# A nanobody at the helix-and-strand surface of a response regulator

The surface this nanobody covers is a short β-strand, the helices on either side of it and the adjoining loops. It belongs to a response regulator from Nitrososphaeria, possibly one domain of a longer protein.

Target: MNTIMKVLIVDDNQDITGLLSKFLKAKGFENVVTNDPRDGLERIKEENYDVVLLDISMPEMSGIDIIQTLEREKILKDQKIVIFSATAFTTSQINDLLKKEGIQGCLKKPIQLNELLTAITS

Starting nanobody: QLQLVESGGGLVQAGGSLRLSCTASGRTSVMGWFRQGPGKEREFVALIIWEHGTTYYADSVKGRFTISRDNAKNTLYLQMNSLKSEDTAVYYCAAPLRWTSDVDLFAYWGKGTRVTVSS

In silico complex, binder last:
């Protein structure tokens, strides 16, 4: 009973994080939401999450900046990050991120809840 | 470097059946089938989430085609039933770098196997 999966959701859109948080809770996952990328980065560095759901299109400090910081600090490889992508990013840009150890997968916005569950449990 | 090798293509009459195979050189989280008909763009056919067994199909093949896998042989299958002339195409096995159901992110491709459906 001490193996409940804990998920961090980092996305500046409160409607998205609210929906995802309710869905994951209903599926038995512990989850933490942050709408501030700087808080998200601090939490990833200071806490242990089984999966991090990370929006890469946030303003000011993008999810790409978070990934680069984690890589520079040599902790990215220890993470399990599923990124949320938007149409502003090319397939080449997304695939470059997916090559990095620690990046487990990608969900295209708008997020489909069945695909989210599959990505987290894969 | 993931390598994908398709086999099983050939000539078949409309209404007939054919089974395609794709052997992968290593583990992958998602695999799928795509096809390119004469003078057409390549299109999605079906994919399977390897560990979960969850499948997705293009509307044009739903109910007629079945994607499956054999984990021990690291092999993907496409069972094609009730074939139509519009199913004539080169069929490709493909996989992404990481888990995704976004078929635009599929990065590893086989050389393809040709299926011709005659009237």
């Amino acid at each position: 009973m001490n193996t409940i999966m804990k998920v961090l959701i980092v996305d500046d859109n409160q409607d998205i994080t609210g929906l995802l948080s309710k869905f994951l809770k209903a599926k038995g996952f512990e989850n933490v939401v942050t709408n501030d990328p700087r808080d998200g980065l601090e939490r990833i560095k200071e806490e242990n999450y089984d999966v991090v759901l990370l929006d890469i299109s946030m303003p000011e400090m993008s999810g790409i900046d978070i990934i680069q910081t984690l890589e520079r600090e040599k902790i990215l490889k220890d993470q399990k990050i599923v990124i949320f992508s938007a149409t502003a990013f090319t397939t080449s840009q997304i695939n470059d991120l997916l090559k990095k150890e620690g990046i487990q997968g990608c969900l295209k916005k708008p997020i489909q809840l069945n695909e989210l569950l599959t990505a987290i449990t894969s | 470097q993931l390598q994908l090798v398709e086999s099983g293509g050939g000539l078949v009459q409309a209404g007939g059946s054919l089974r395609l195979s794709c052997t992968a050189s290593g583990r992958t989280s998602v695999m799928g089938w795509f096809r390119q008909g004469p003078g057409k763009e390549r299109e999605f056919v079906a994919l399977i989430i390897w560990e979960h067994g969850t499948t997705y199909y293009a509307d044009s093949v739903k109910g007629r085609f079945t994607i499956s896998r054999d984990n021990a042989k690291n092999t993907l299958y496409l069972q094609m039933n009730s074939l139509k002339s519009e199913d004539t195409a080169v069929y490709y096995c493909a996989a992404p770098l990481r888990w995704t159901s976004d078929v635009d992110l599929f990065a590893y491709w086989g050389k393809g196997t040709r299926v011709t459906v005659s009237s």

Numbering runs sequentially along each chain and follows no antibody scheme. Every structure and effect on binding here is computed, presumably a reasonable guess but never a measurement. Each trial alters the best design so far, the incumbent, and is judged against it.

## The binder's long loop

Trial 1 is W99I. Binder W99 pairs its backbone with target Q104 and C106, rests against target L107, E115, T118 and A119, and hydrogen-bonds to target S122. The swap seems to diminish predicted affinity sharply. No reliable binding geometry emerges, perhaps because a short, branched side chain cannot fill the space of an indole.

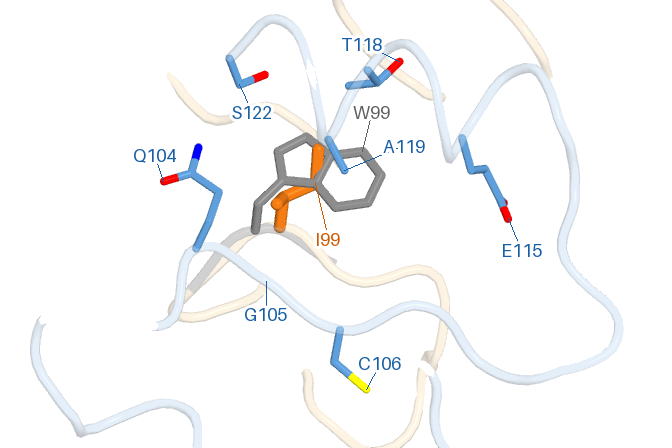
W99I near target Q104, C106, T118 and A119, with the old side chain gray, the new one orange and target residues blue. The close-ups each come from a single predicted structure, whose polar contacts are dashed; the text follows the consensus of the predictions, so the two can differ.

Trial 2, D104Y, replaces a binder aspartate that only grazes target T91. The modelled interaction suffers badly, and the variant cannot be placed with confidence. Added bulk or lost charge may disturb the loop, but so faint a contact does not explain the loss.

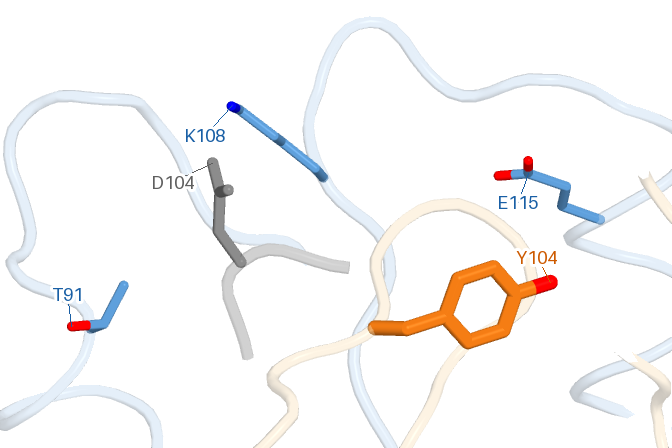
D104Y laid onto the earlier design's pose, near target T91, K108 and E115.

Trial 3 is R98S. Binder R98 hydrogen-bonds to the backbone of target L98 and I103 and lies against target L98 and Q104. The variant's computed affinity is far lower than the incumbent's. Its placement is uncertain, and serine is probably too short to reach those backbone carbonyls.

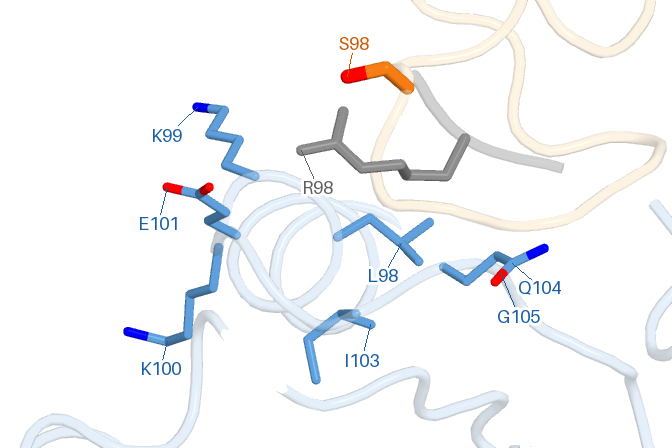
R98S laid onto the earlier design's pose, near target L98, I103 and Q104.

Trial 4, L97Y, alters a binder leucine lying on the helix that bears target N95, L98 and K99. Its predicted effect is to improve binding, and the variant becomes the incumbent. Tyrosine meets the same residues, while binder R98 gives up its bond to the target L98 backbone. A broad ring plausibly covers this helical face more fully.

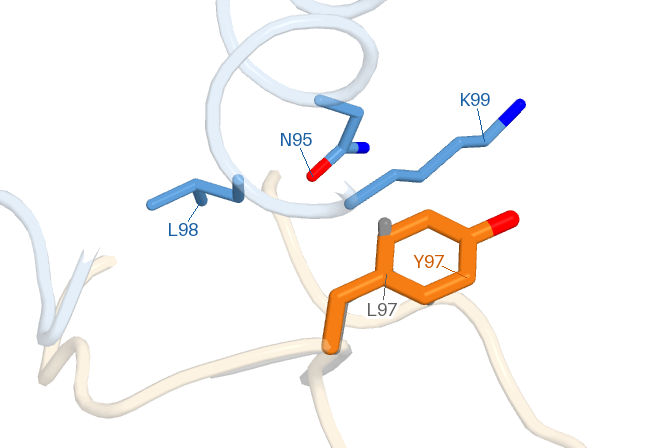
L97Y beside target N95, L98 and K99.

## The flanking helices

Trial 5 combines H52S/Y97L/S101T. Binder H52 touches target T118 and hydrogen-bonds to target T121, Y97 covers the helix around target L98, and S101 hydrogen-bonds to target E115. Carrying these swaps, the binder is expected to attach about as firmly, so the incumbent stays. S52 hardly reaches target T118, but T101 keeps its bond and nestles against target E115, which also gains a bond from binder Y56. Binder R98 regains its bond to target L98. Gains and losses may cancel.

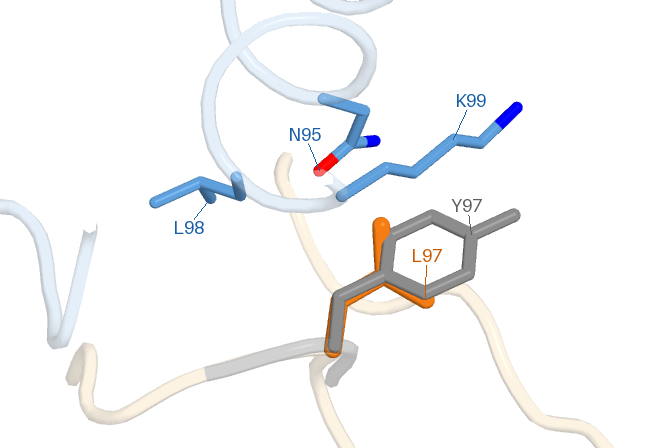
Y97L beside target N95, L98 and K99.

Trial 6, H52L, changes only the binder histidine next to target T118 and T121. Predicted binding goes down. Leucine still meets target T118 but loses T121, and binder W99 loses its bond to target S122. This hydroxyl-rich end of the helix appears to prefer a partner that can hydrogen-bond.

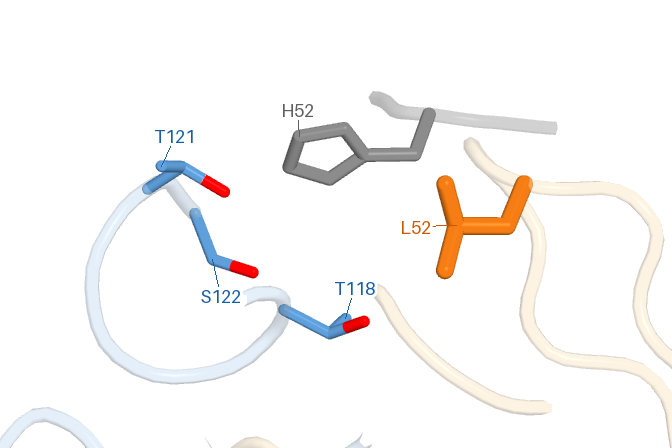
H52L beside target T118, T121 and S122.

Trial 7 is E51S/H52S/Y97L. Binder E51 has no steady contact, while H52 and Y97 each rest on a target helix. Together the swaps seem to diminish computed affinity greatly. S51 and S52 merely brush target S122 and T118 respectively, and L97 keeps the contacts of Y97. Relative to trial 5, this variant adds E51S and lacks S101T, so either difference could account for the drop.

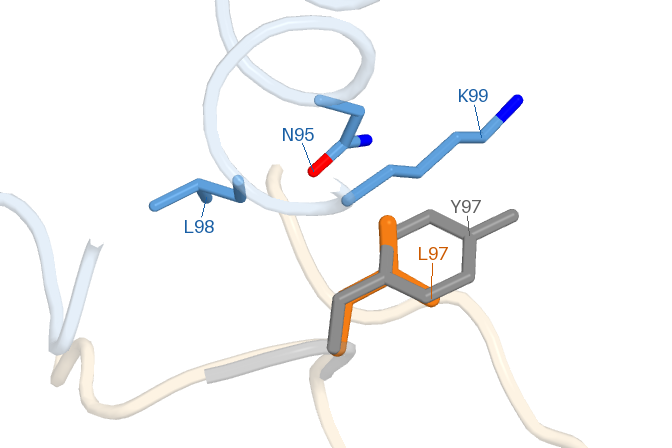
Y97L with target N95, L98 and K99.

Trial 8, D104E, lengthens the binder acid that skims target T91. The modelled interaction is essentially unaffected, and the swap is not kept. Glutamate skims the same residue, while binder H52 loses its close fit against target T121. Set beside D104Y, this suggests that the position tolerates another acid better than a bulky ring.

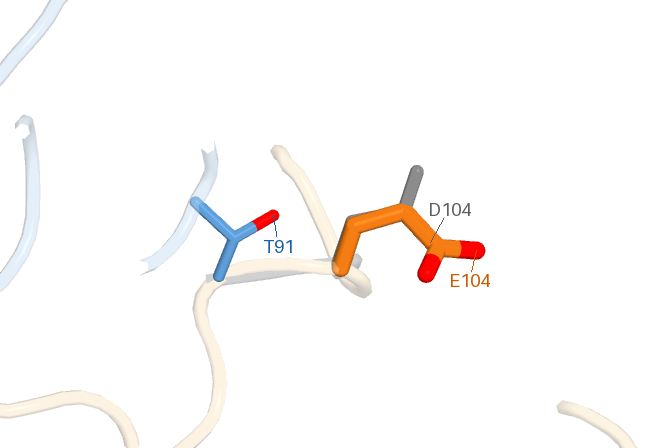
D104E beside target T91.

## The strand and its neighbours

Trial 9 is R98K/W99F/S101R. In the incumbent, R98 bonds to the backbone of target K100 and I103, W99 lies between the target's strand and last helix, and S101 bonds to target E115. The variant's predicted affinity is higher, and it becomes the incumbent. K98 reaches the backbone of target L98 as well, and R101 forms a salt bridge with target E115. F99 keeps the backbone pairing but loses target E115 and S122, and binder L105 leaves target C106. The new polar contacts may outweigh these losses, though no swap is isolated.

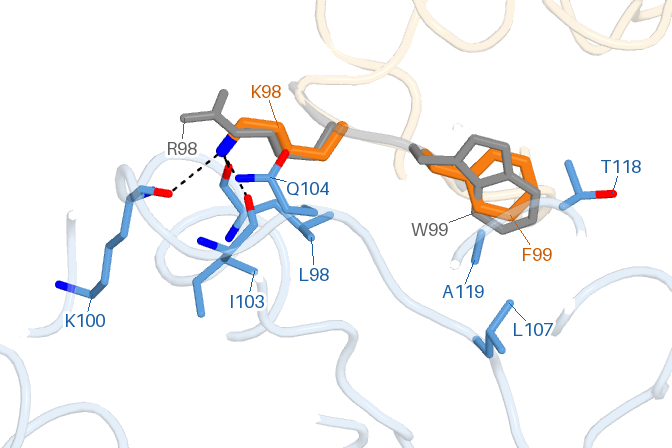
W99F and R98K among target L98, K100, I103, Q104, L107, T118 and A119.

Trial 10 is E51Y/Y97H/F99H. Binder E51 now brushes target S122, Y97 covers target N95, L98 and K99, and F99 sits against target L107, T118 and A119. The computed effect is a severe reduction in binding, with no dependable pose. A polar imidazole may suit the patch at target L107 and A119 poorly, but any of the swaps could contribute.

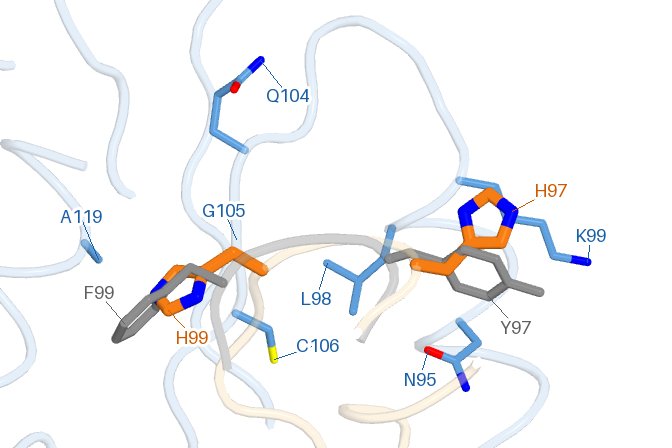
F99H and Y97H laid onto the earlier design's pose, near target N95, L98, Q104, C106 and A119.

Trial 11, F99W, enlarges the binder ring facing target L107, T118 and A119. With tryptophan, the binder is expected to attach more firmly, and this variant becomes the incumbent. The indole keeps those contacts and the backbone pairing, and extends to target E115, probably filling the site better. The gain in trial 9 therefore seems to come from R98K, S101R or both.

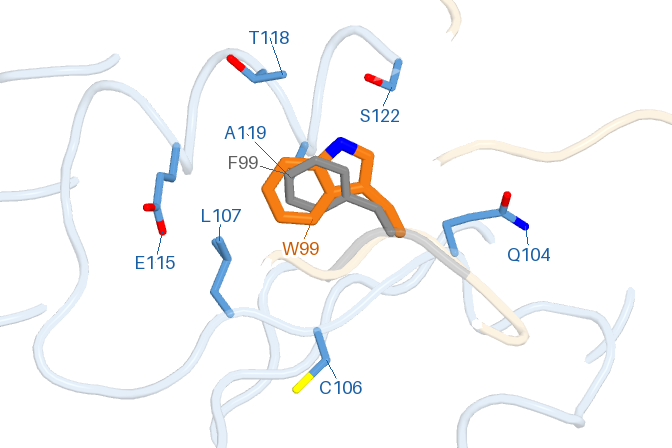
F99W among target Q104, C106, L107, E115, T118 and A119.

Trial 12 is K98Q. Binder K98 donates hydrogen bonds to the backbone of target L98, K100 and I103. Predicted binding goes down. Glutamine still lies against target L98, I103 and Q104 but makes none of those bonds, and binder I49 parts from target T118. Carbonyls exposed at the end of a helix welcome a long, positive side chain, which may explain why lysine and arginine serve better than glutamine or serine.

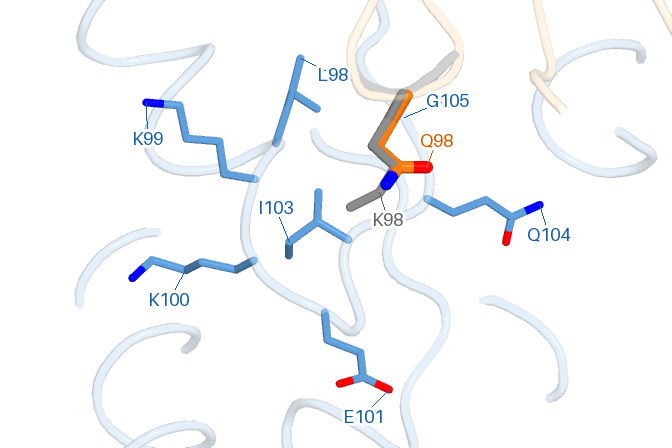
K98Q near target L98, K100, I103 and Q104.

## The rim of the site

Trial 13 is I49H/H52Q/L105Y. Binder I49 touches target T118, and H52 touches it too while bonding to target T121 and S122. Binder L105 rests on target T91 and I94, its backbone bonded to target N95. The combination seems to diminish predicted affinity steeply. H49 still meets target T118, Q52 keeps only a bond to target T121, and Y105 gains target C106 but loses the bond to N95. Lost hydrogen bonds on both flanks are a plausible cause, though the swaps cannot be separated.

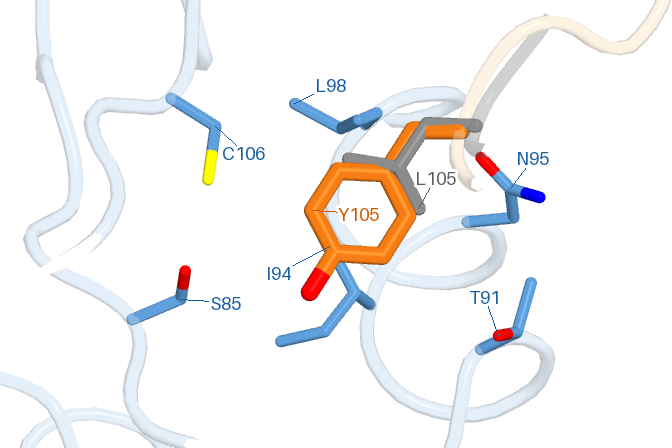
L105Y near target T91, I94, N95 and C106.

Trial 14, D102Y, replaces the binder aspartate that forms a salt bridge with target K108. The modelled interaction suffers. Tyrosine lies against target L107 and K108 and bonds to target E115 and the K108 backbone, while binder D104 takes over the salt bridge. These added contacts do not explain the loss, although the original ion pair may be better placed.

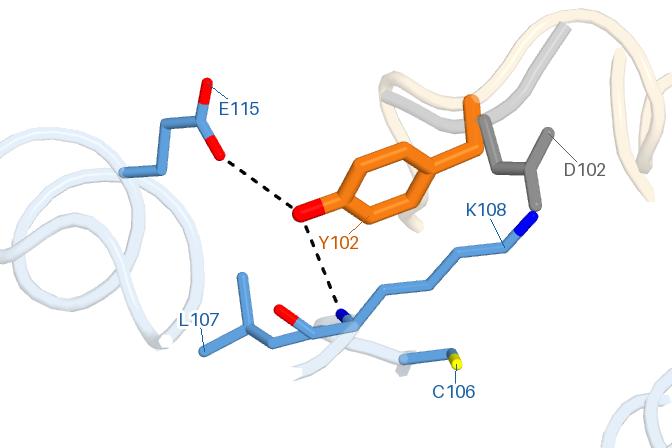
D102Y near target L107, K108 and E115.

Trial 15, Y56L, changes a binder tyrosine that just reaches target N114. The variant's computed affinity is lower than the incumbent's. Leucine only grazes target N114, E115 and T118. Despite some new packing elsewhere, binder H52 loses its contact with target T118 and a bond to target T121, and binder E51 leaves target S122. The tyrosine may help position its neighbours.

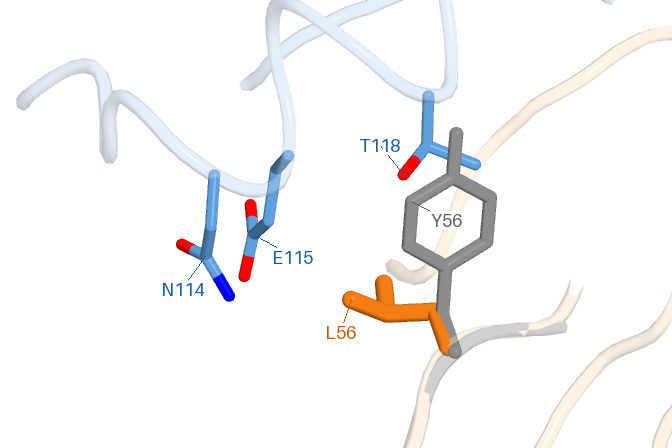
Y56L near target N114, E115 and T118, with the old binder laid onto the new pose.

## The interface as a whole

The best design is the trial 11 variant. It differs from the start by L97Y/R98K/S101R, has a confidently modelled interface and is predicted to bind far better.

Final nanobody: QLQLVESGGGLVQAGGSLRLSCTASGRTSVMGWFRQGPGKEREFVALIIWEHGTTYYADSVKGRFTISRDNAKNTLYLQMNSLKSEDTAVYYCAAPYKWTRDVDLFAYWGKGTRVTVSS

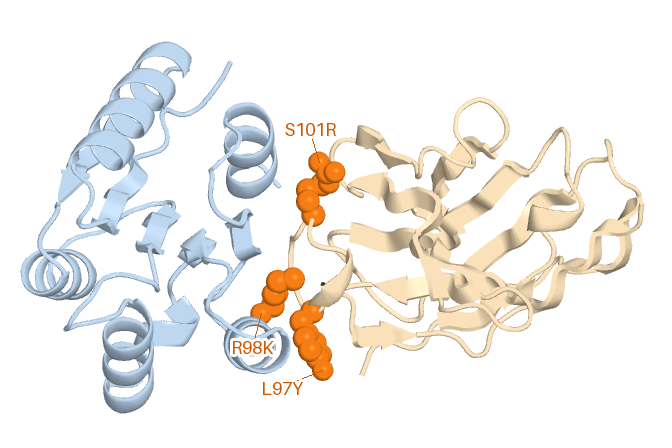
The final complex, with the target pale blue, the binder pale orange and the side chains that differ from the start as orange spheres.

The predictions favor a binder loop that pairs its backbone with target Q104 and C106 and sets a tryptophan, at binder position 99, against target L107 and the last helix. Beside it, they favor tyrosine at 97 to cover the other helix and a long cation at 98 to meet the target's backbone carbonyls. Binder R101 and D102 complement target E115 and K108, although R101 is never tested alone. On the flanks, the best design keeps H52 against the target's terminal threonines and serine, and L105 against target T91 and I94.

The predictions disfavor, on the binder, a smaller side chain at 99, a neutral one at 98, leucine at 52 or 56, and tyrosine in place of the acids at 102 or 104. Binder positions 56 and 104 also suggest that a residue with little target contact is not necessarily free to change.